User: The target is a DUF5858 domain-containing protein from Sulfolobaceae, and the site is a patch of strands with their neighboring loops.

Target sequence: MSELEVSLRKMKSKGDKESVLQFLREIMKLIPPSDDFGISLSKKGVHEYVLDRNGVVVISLSEDEFLPFFSANHKRIELDKIPDDVLRDIKVNWKNILDQLRDYALEYSKLDKKYLKVADEINGVLFENL

Starting minibinder: SNMTPEELAAKAEALVKKIEALHERAKEKAKIKGEEFSIKASELYRVFQVILRAYEEKKAKVKTEEELKRLLEGHIKRLEGLIKNYEALLAE

Predicted structure:
């Protein structure tokens, strides 16, 4: 059983903060060395939480007409600062998170064929945990 | 703005292409500048991806021409702000 699958099963059974963070750490290990890839974890109001190979970035889109502009801001946060309602979304959306990673691993395999094995690992985890 | 929705959409598309070009320049410069610069460029690209997704999600819910124009105007302002951020990064 892969470390990814172990972490998924622990998150599904325990569901505590540390088990969710460990699931994210196992995903980060599998992200190809590309700066163009990010996984949307959760959207809460104006904030979107995105996982990339360097951790979590919070992106905030303002639509307040009283600001001098419609703006977009970003901030990288420590994994332990992820809000509880976002942790809940990660637990609910784990299939979609793994689908995004698998699809990118397949695309990246055109550059580095070892990522075919990563995509196959993710497909195995998706199949075994439906 | 007195621009038509079609004119606004064309402007937005041009700004998107400009950001794509700026990002390619940032990736090339990252080869010289190193990891800190590369992370900054990747974070701007995350902002780009979220802006595009938010636009598409809202566009699907638009019912009137007035709503579409307001959406496009806000989208353009976000894209223009991001361009300034890319230009500032490339000036480092």
């Amino acid at each position: 059983m892969s470390e990814l699958e172990v972490s998924l099963r622990k998150m599904k059974s325990k569901g505590d903060k540390e088990s969710v963070l460990q699931f994210l750490r196992e995903i980060m290990k599998l992200i190809p060395p590309s700066d163009d890839f990010g996984i949307s974890l959760s959207k809460k109001g104006v904030h979107e939480y995105v996982l990339d190979r360097n951790g979590v970035v919070v992106i905030s889109l303002s639509e307040d007409e009283f600001l001098p502009f419609f703006s977009a801001n970003h901030k990288r946060i420590e994994l332990d600062k992820i809000p509880d309602d976002v942790l809940r979304d990660i637990k609910v959306n784990w299939k979609n998170i793994l689908d995004q990673l698998r699809d990118y691993a397949l695309e990246y395999s055109k550059l580095d064929k070892k990522y075919l094995k990563v995509a196959d690992e993710i497909n195995g985890v998706l199949f075994e945990n439906l | 703005s007195n621009m038509t929705p079609e004119e606004l959409a064309a402007k937005a598309e041009a700004l998107v292409k400009k950001i794509e070009a700026l990002h390619e320049r940032a990736k090339e410069k990252a080869k010289i500048k190193g990891e800190e610069f590369s992370i900054k460029a990747s974070e701007l690209y995350r902002v780009f991806q979220v802006i595009l997704r938010a636009y598409e999600e809202k566009k699907a819910k638009v019912k009137t021409e007035e709503e579409l124009k307001r959406l496009l105007e806000g989208h353009i302002k976000r894209l223009e702000g991001l361009i300034k951020n890319y230009e500032a990064l490339l000036a480092e």

How do they meet?

Advisor: The binder's second helix lies across the target's strands, where hydrophobic Ile59 and Leu61 sit among charged residues. The first and second helices reach the target's acidic loop at Asp35 and Asp36, and the third meets its Phe70. All structures and outcomes here are computed rather than measured, so read every effect on binding as a prediction. Each mutant is built on, and compared with, the best design so far, called the incumbent.

User: What does aspartate in place of Ala54 do?

Advisor: Ala54, on the binder's second helix, only grazes target Leu61. The mutant scores level with the starting design, which stays the incumbent. Aspartate rests against Leu61 but brings a negative charge near target Glu63, so the two effects may cancel.

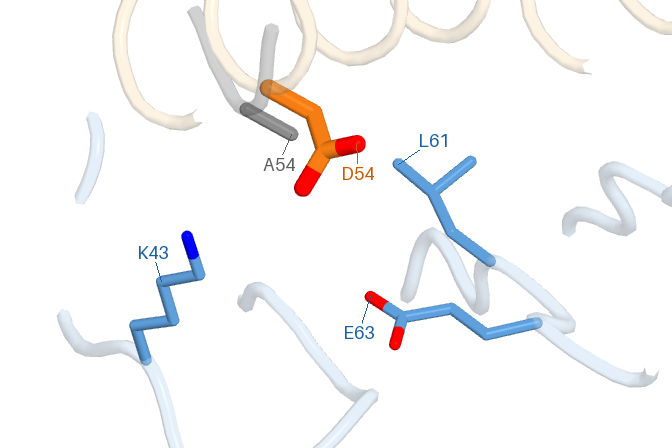
Aspartate in place of Ala54 near target Lys43, Leu61 and Glu63, with the old side chain gray, the new one orange and target residues blue. Only one of the repeated predictions is pictured each time, with dashes for its possible hydrogen bonds; only those that persist from model to model count as bonds in the text.

User: What about leucine in place of Glu43, together with alanine in place of Lys58?

Advisor: Both are on the second helix. Glu43 lies against target His74 and forms a salt bridge with target Arg76, while Lys58 pairs with target Glu63. This mutant comes out far behind in the prediction. Leucine contacts target Val57 instead, and alanine makes no lasting contact. Losing the charge pairs is a likely cause, though neither mutation can be blamed alone.

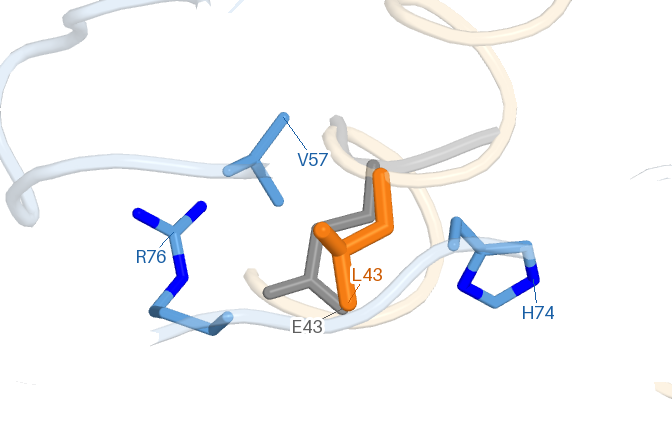
Leucine in place of Glu43, with target Val57, His74 and Arg76.

User: And glutamine in place of Val47?

Advisor: Val47, midway along the second helix, sits against target Ile59 and His74. Glutamine underperforms badly in silico. It keeps the Ile59 contact, reaches target Ala72 and hydrogen-bonds to His74, but that bond probably cannot repay the cost of taking an amide out of water and into a largely nonpolar spot.

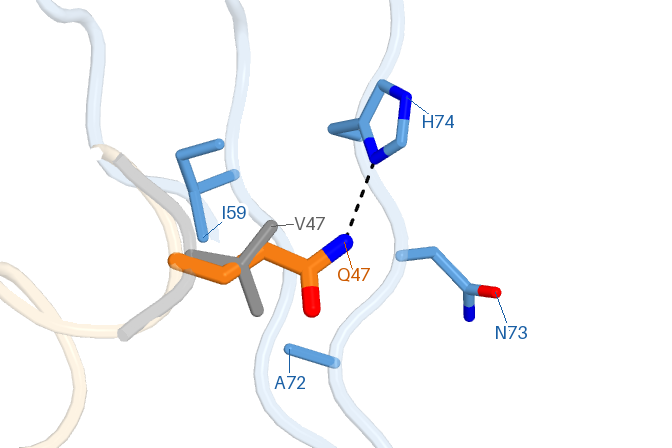
Glutamine in place of Val47, with target Ile59, Ala72, Asn73 and His74.

User: How does alanine in place of Ser42 fare?

Advisor: Ser42, on the second helix, rests against target Asp35. The mutation is expected to help, and this mutant becomes the incumbent. Alanine keeps that contact, while binder Arg46 loses touch with target Gly38. The contacts don't explain the gain, which may reflect alanine's greater preference for helices.

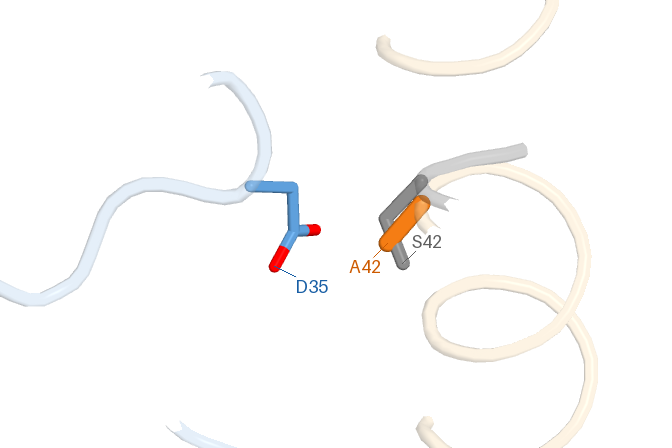
Alanine in place of Ser42, beside target Asp35.

User: What happens with histidine in place of Leu44?

Advisor: Leu44, also on the second helix, just brushes target His74. The prediction is about even, so leucine stays. Histidine is equally peripheral, and a salt bridge appearing between binder Arg78 and target Glu63 brings no evident benefit.

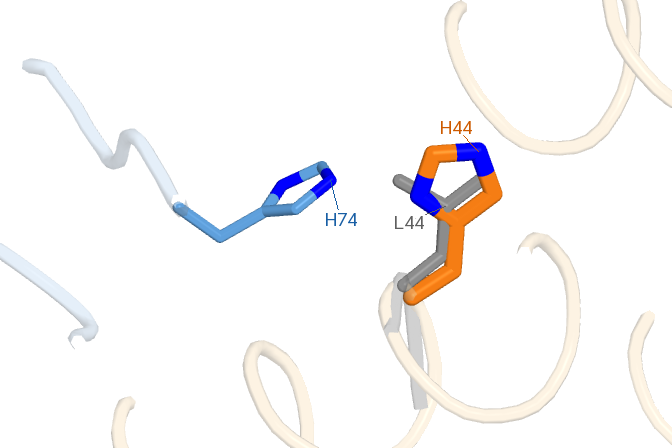
Histidine in place of Leu44, near target His74.

User: And methionine in place of Lys27?

Advisor: Lys27 reaches from the first helix to form a salt bridge with target Asp36. The mutant scores below the incumbent. Methionine settles against target Asp35, and Asp36 loses both the bridge and its hydrogen bond from binder His23. The acidic loop seems to prefer a positive partner here.

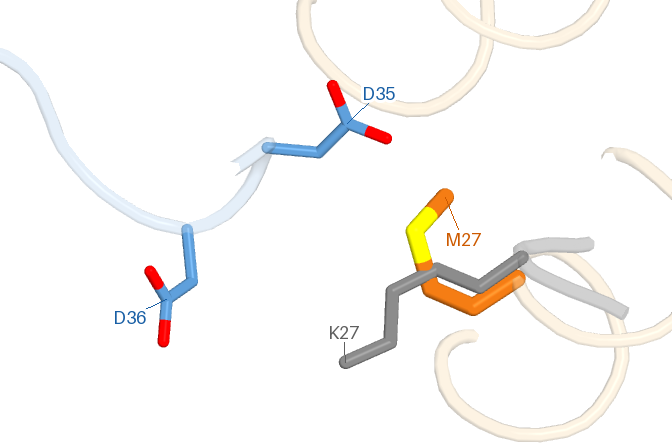
Methionine in place of Lys27, with target Asp35 and Asp36.

User: What about phenylalanine in place of Ala54?

Advisor: The alanine has only its glancing contact with target Leu61. Phenylalanine is inferior by the score. The ring lies against target Leu61 and Glu63, but binder Arg78 loses its own contact with Leu61. A group this bulky may crowd out a useful neighbor, which the smaller aspartate does not.

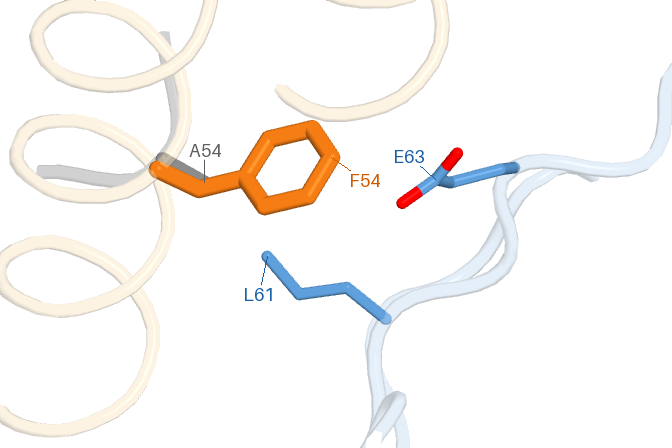
Phenylalanine in place of Ala54, with target Leu61 and Glu63.

User: What does arginine in place of Glu57 do?

Advisor: Glu57, late in the second helix, pairs with target Lys43. The charge reversal scores about the same and is not kept. Arginine sits against the like-charged Lys43 but forms a salt bridge with target Glu48, plausibly an even trade.

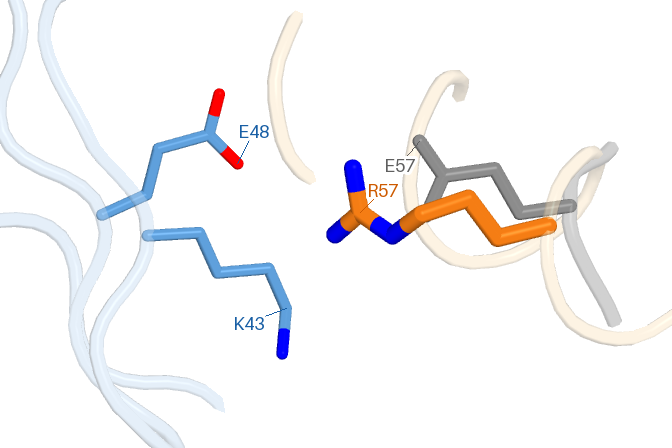
Arginine in place of Glu57, with target Lys43 and Glu48.

User: And asparagine in place of Gln49?

Advisor: Gln49, on the second helix, hydrogen-bonds to the backbone of target Asp36. This mutation is expected to hurt a great deal. Asparagine finds no stable partner, and binder His23 also loses its bond to Asp36. The same amide on a side chain one carbon shorter probably cannot reach the loop.

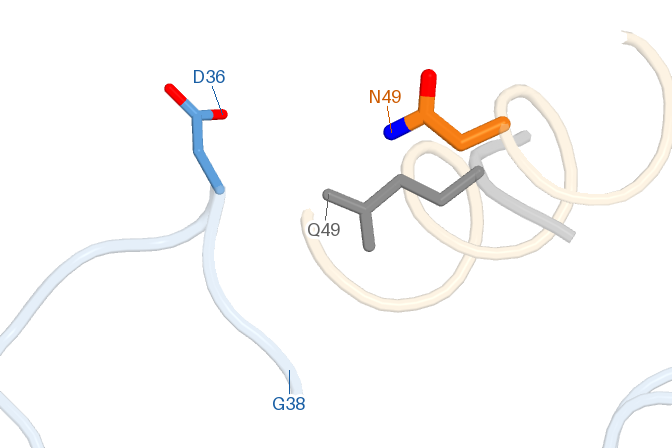
Asparagine in place of Gln49, with target Asp36 and Gly38.

User: How about glutamine in place of Lys77, plus tyrosine in place of Arg78?

Advisor: Both old residues sit on the third helix against target Phe70. Arg78 also touches target Leu61 and hydrogen-bonds to the backbone of target Ser62. The double mutant outperforms the incumbent in silico and replaces it. Those contacts survive, while glutamine adds a hydrogen bond to the Phe70 backbone and tyrosine extends to target Ser71. The new bond, the broad aromatic ring or both could be responsible.

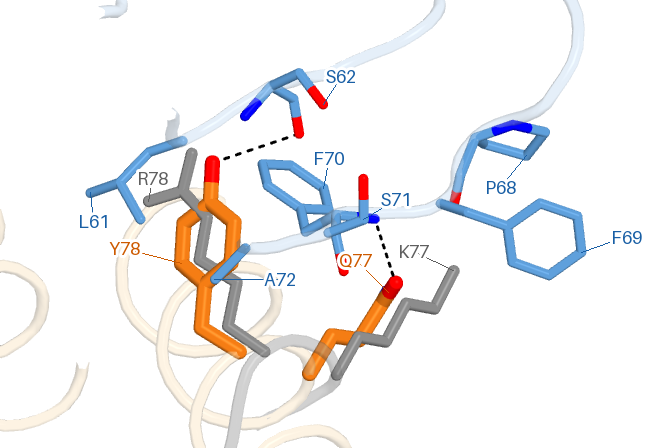
Glutamine in place of Lys77 and tyrosine in place of Arg78, with target residues including Leu61, Ser62, Phe70 and Ser71.

User: What does aspartate in place of Asn85 change?

Advisor: Asn85, on the third helix, has no consistent contact with the target. The result is roughly a tie, so asparagine stays. Aspartate doesn't engage the target either, which likely explains the indifference.

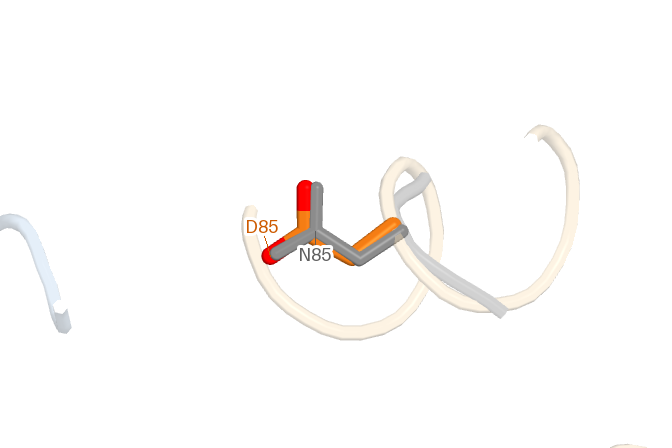
Aspartate in place of Asn85, with no target residue close enough to show.

User: And arginine in place of Lys27, with lysine in place of Glu43?

Advisor: Lys27 pairs with target Asp36, and Glu43 with target Arg76. The mutant scores far below the incumbent. Its placement on the target is too uncertain to describe contacts. Repulsion between the new lysine and Arg76 is a reasonable suspect, but the arginine may contribute too.

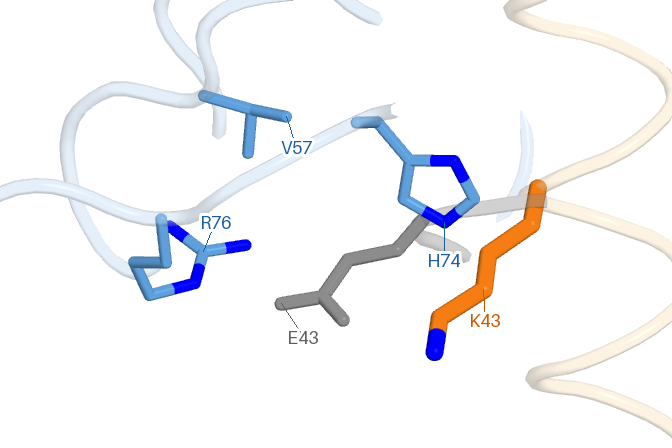
Lysine in place of Glu43, with target Val57, His74 and Arg76.

User: What about alanine in place of Ser38?

Advisor: Ser38, early in the second helix, hydrogen-bonds to target Asp35. The prediction hardly moves, and the incumbent stands. Alanine only skims Asp35, suggesting that serine's bond is worth little.

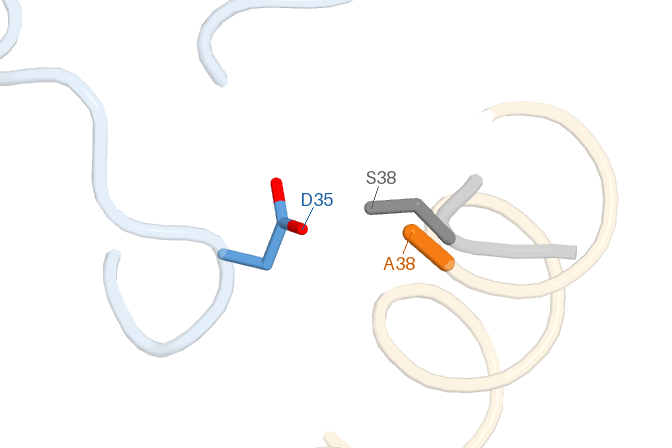
Alanine in place of Ser38, beside target Asp35.

User: And serine in place of Thr64?

Advisor: Thr64 lies in a binder loop away from the target. The mutant performs on a par in silico and is not adopted. Serine is just as remote, and a new hydrogen bond from binder Gln77 to the backbone of target Pro68 makes no apparent difference.

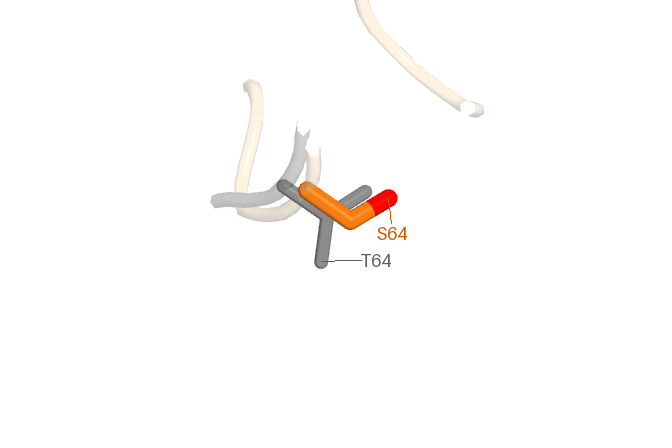
Serine in place of Thr64, with no target residue near enough to draw.

User: How does asparagine in place of Glu57 do?

Advisor: Glu57 still has its salt bridge with target Lys43. The mutant comes out about level, so glutamate remains. Asparagine holds no target contact, which, together with the arginine result, suggests this bridge is dispensable.

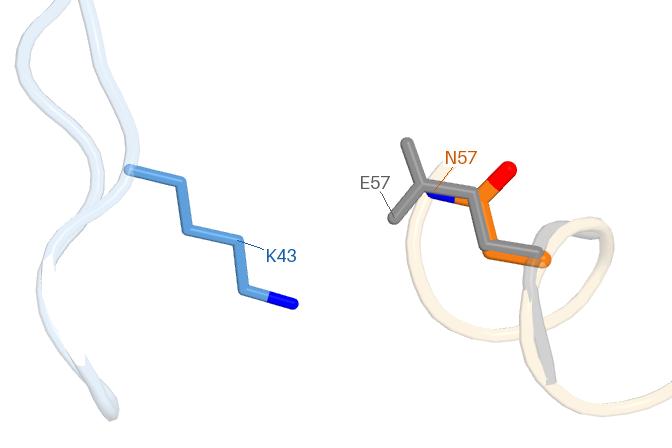
Asparagine in place of Glu57, near target Lys43.

User: What about tyrosine in place of Ser38?

Advisor: Serine offers its hydrogen bond to target Asp35. Tyrosine comes out behind in the prediction. It lies against Asp35 and bonds to its backbone, so the contacts alone don't account for the loss. Since alanine is tolerated, bulk beside the loop may be the problem.

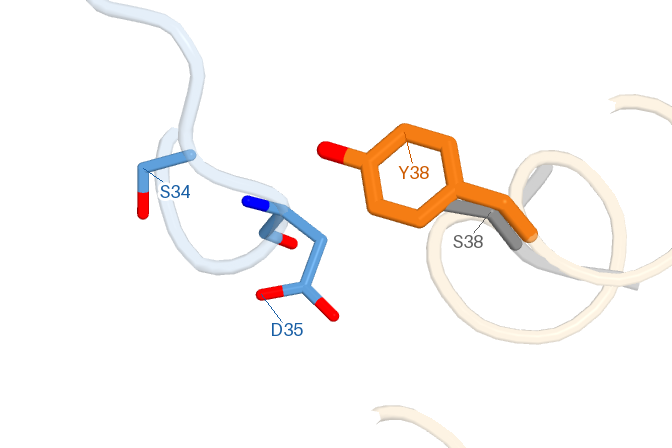
Tyrosine in place of Ser38, with target Ser34 and Asp35.

User: And lysine in place of Tyr78?

Advisor: Tyr78 covers target Leu61, Phe70 and Ser71 and bonds to the backbone of target Ser62. Lysine is far inferior by the score. It still touches Leu61 and Phe70 but gives up Ser71 and the backbone bond. Both arginine and tyrosine make that bond, so the position seems to suit a flat group that can donate it.

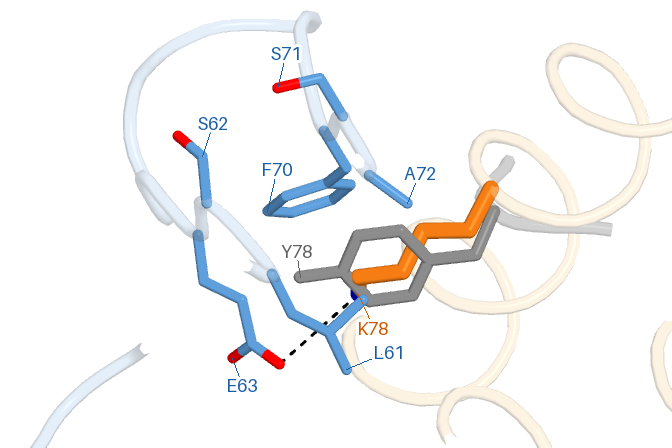
Lysine in place of Tyr78, with target residues including Leu61, Ser62, Phe70 and Ser71.

User: What does histidine in place of Arg46 do?

Advisor: From the second helix, Arg46 bonds to the target's backbone at Asp35 and Asp36, lies against its Phe37 and Gly38, and forms a salt bridge with its Asp52. The mutant comes out ahead in the prediction and becomes the incumbent. Histidine nestles against target Val50, Asp52 and Val57, hydrogen-bonding to Asp52. Binder His23 shifts from Asp36 to Asp35, and binder Gln49 loses its bond to the loop. A compact ring may fit the strands well enough to outweigh the lost contacts.

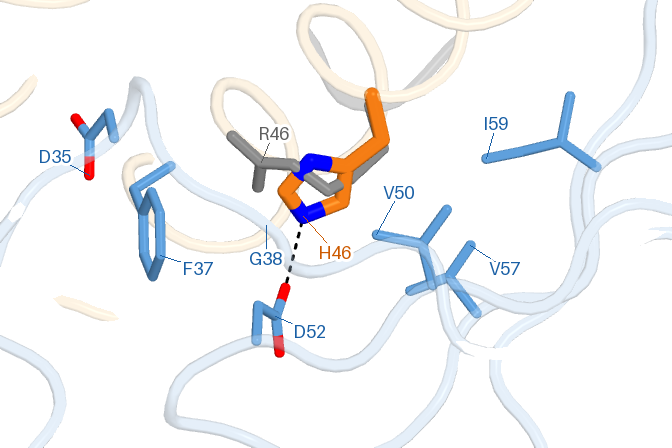
Histidine in place of Arg46, with target residues including Asp35, Val50, Asp52 and Val57.

User: Which design is best overall?

Advisor: The histidine mutant, which scores far above the start. It carries alanine in place of Ser42, histidine in place of Arg46, glutamine in place of Lys77 and tyrosine in place of Arg78.

Its sequence: SNMTPEELAAKAEALVKKIEALHERAKEKAKIKGEEFSIKAAELYHVFQVILRAYEEKKAKVKTEEELKRLLEGHIQYLEGLIKNYEALLAE

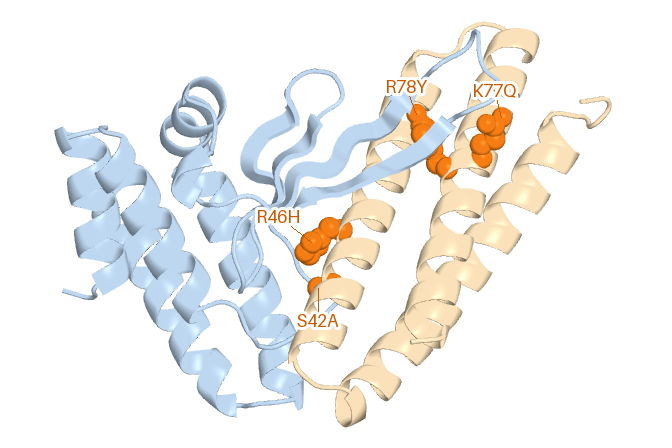
The whole final complex, with the target pale blue, the binder pale orange and side chains that differ from the start as orange spheres.

User: So what does this target want from a binder?

Advisor: The predictions favor a nonpolar center, with binder Val47 on target Ile59 and His74. Binder Val50 and Ile51 extend that patch, though they are untested. Nearby, they favor a compact, hydrogen-bonding ring at binder position 46 and alanine at 42. On the third helix, Tyr78 alongside Gln77 is preferred, combining packing around target Phe70 with bonds to the target's backbone.

Around the center, the predictions favor binder Lys27 opposite target Asp36 and probably binder Glu43 opposite target Arg76, although Glu43 changes only in double mutants. Binder Gln49 is preferred to asparagine while Arg46 is present, but its role beside His46 is uncertain. Binder positions 44, 57, 64 and 85 tolerate the mutations tried.

The binder changes predicted to hurt are large rings at 38 or 54, a polar amide at 47, a shortened one at 49, lysine at 78, loss of the positive charge at 27 and, less certainly, loss of the negative charge at 43.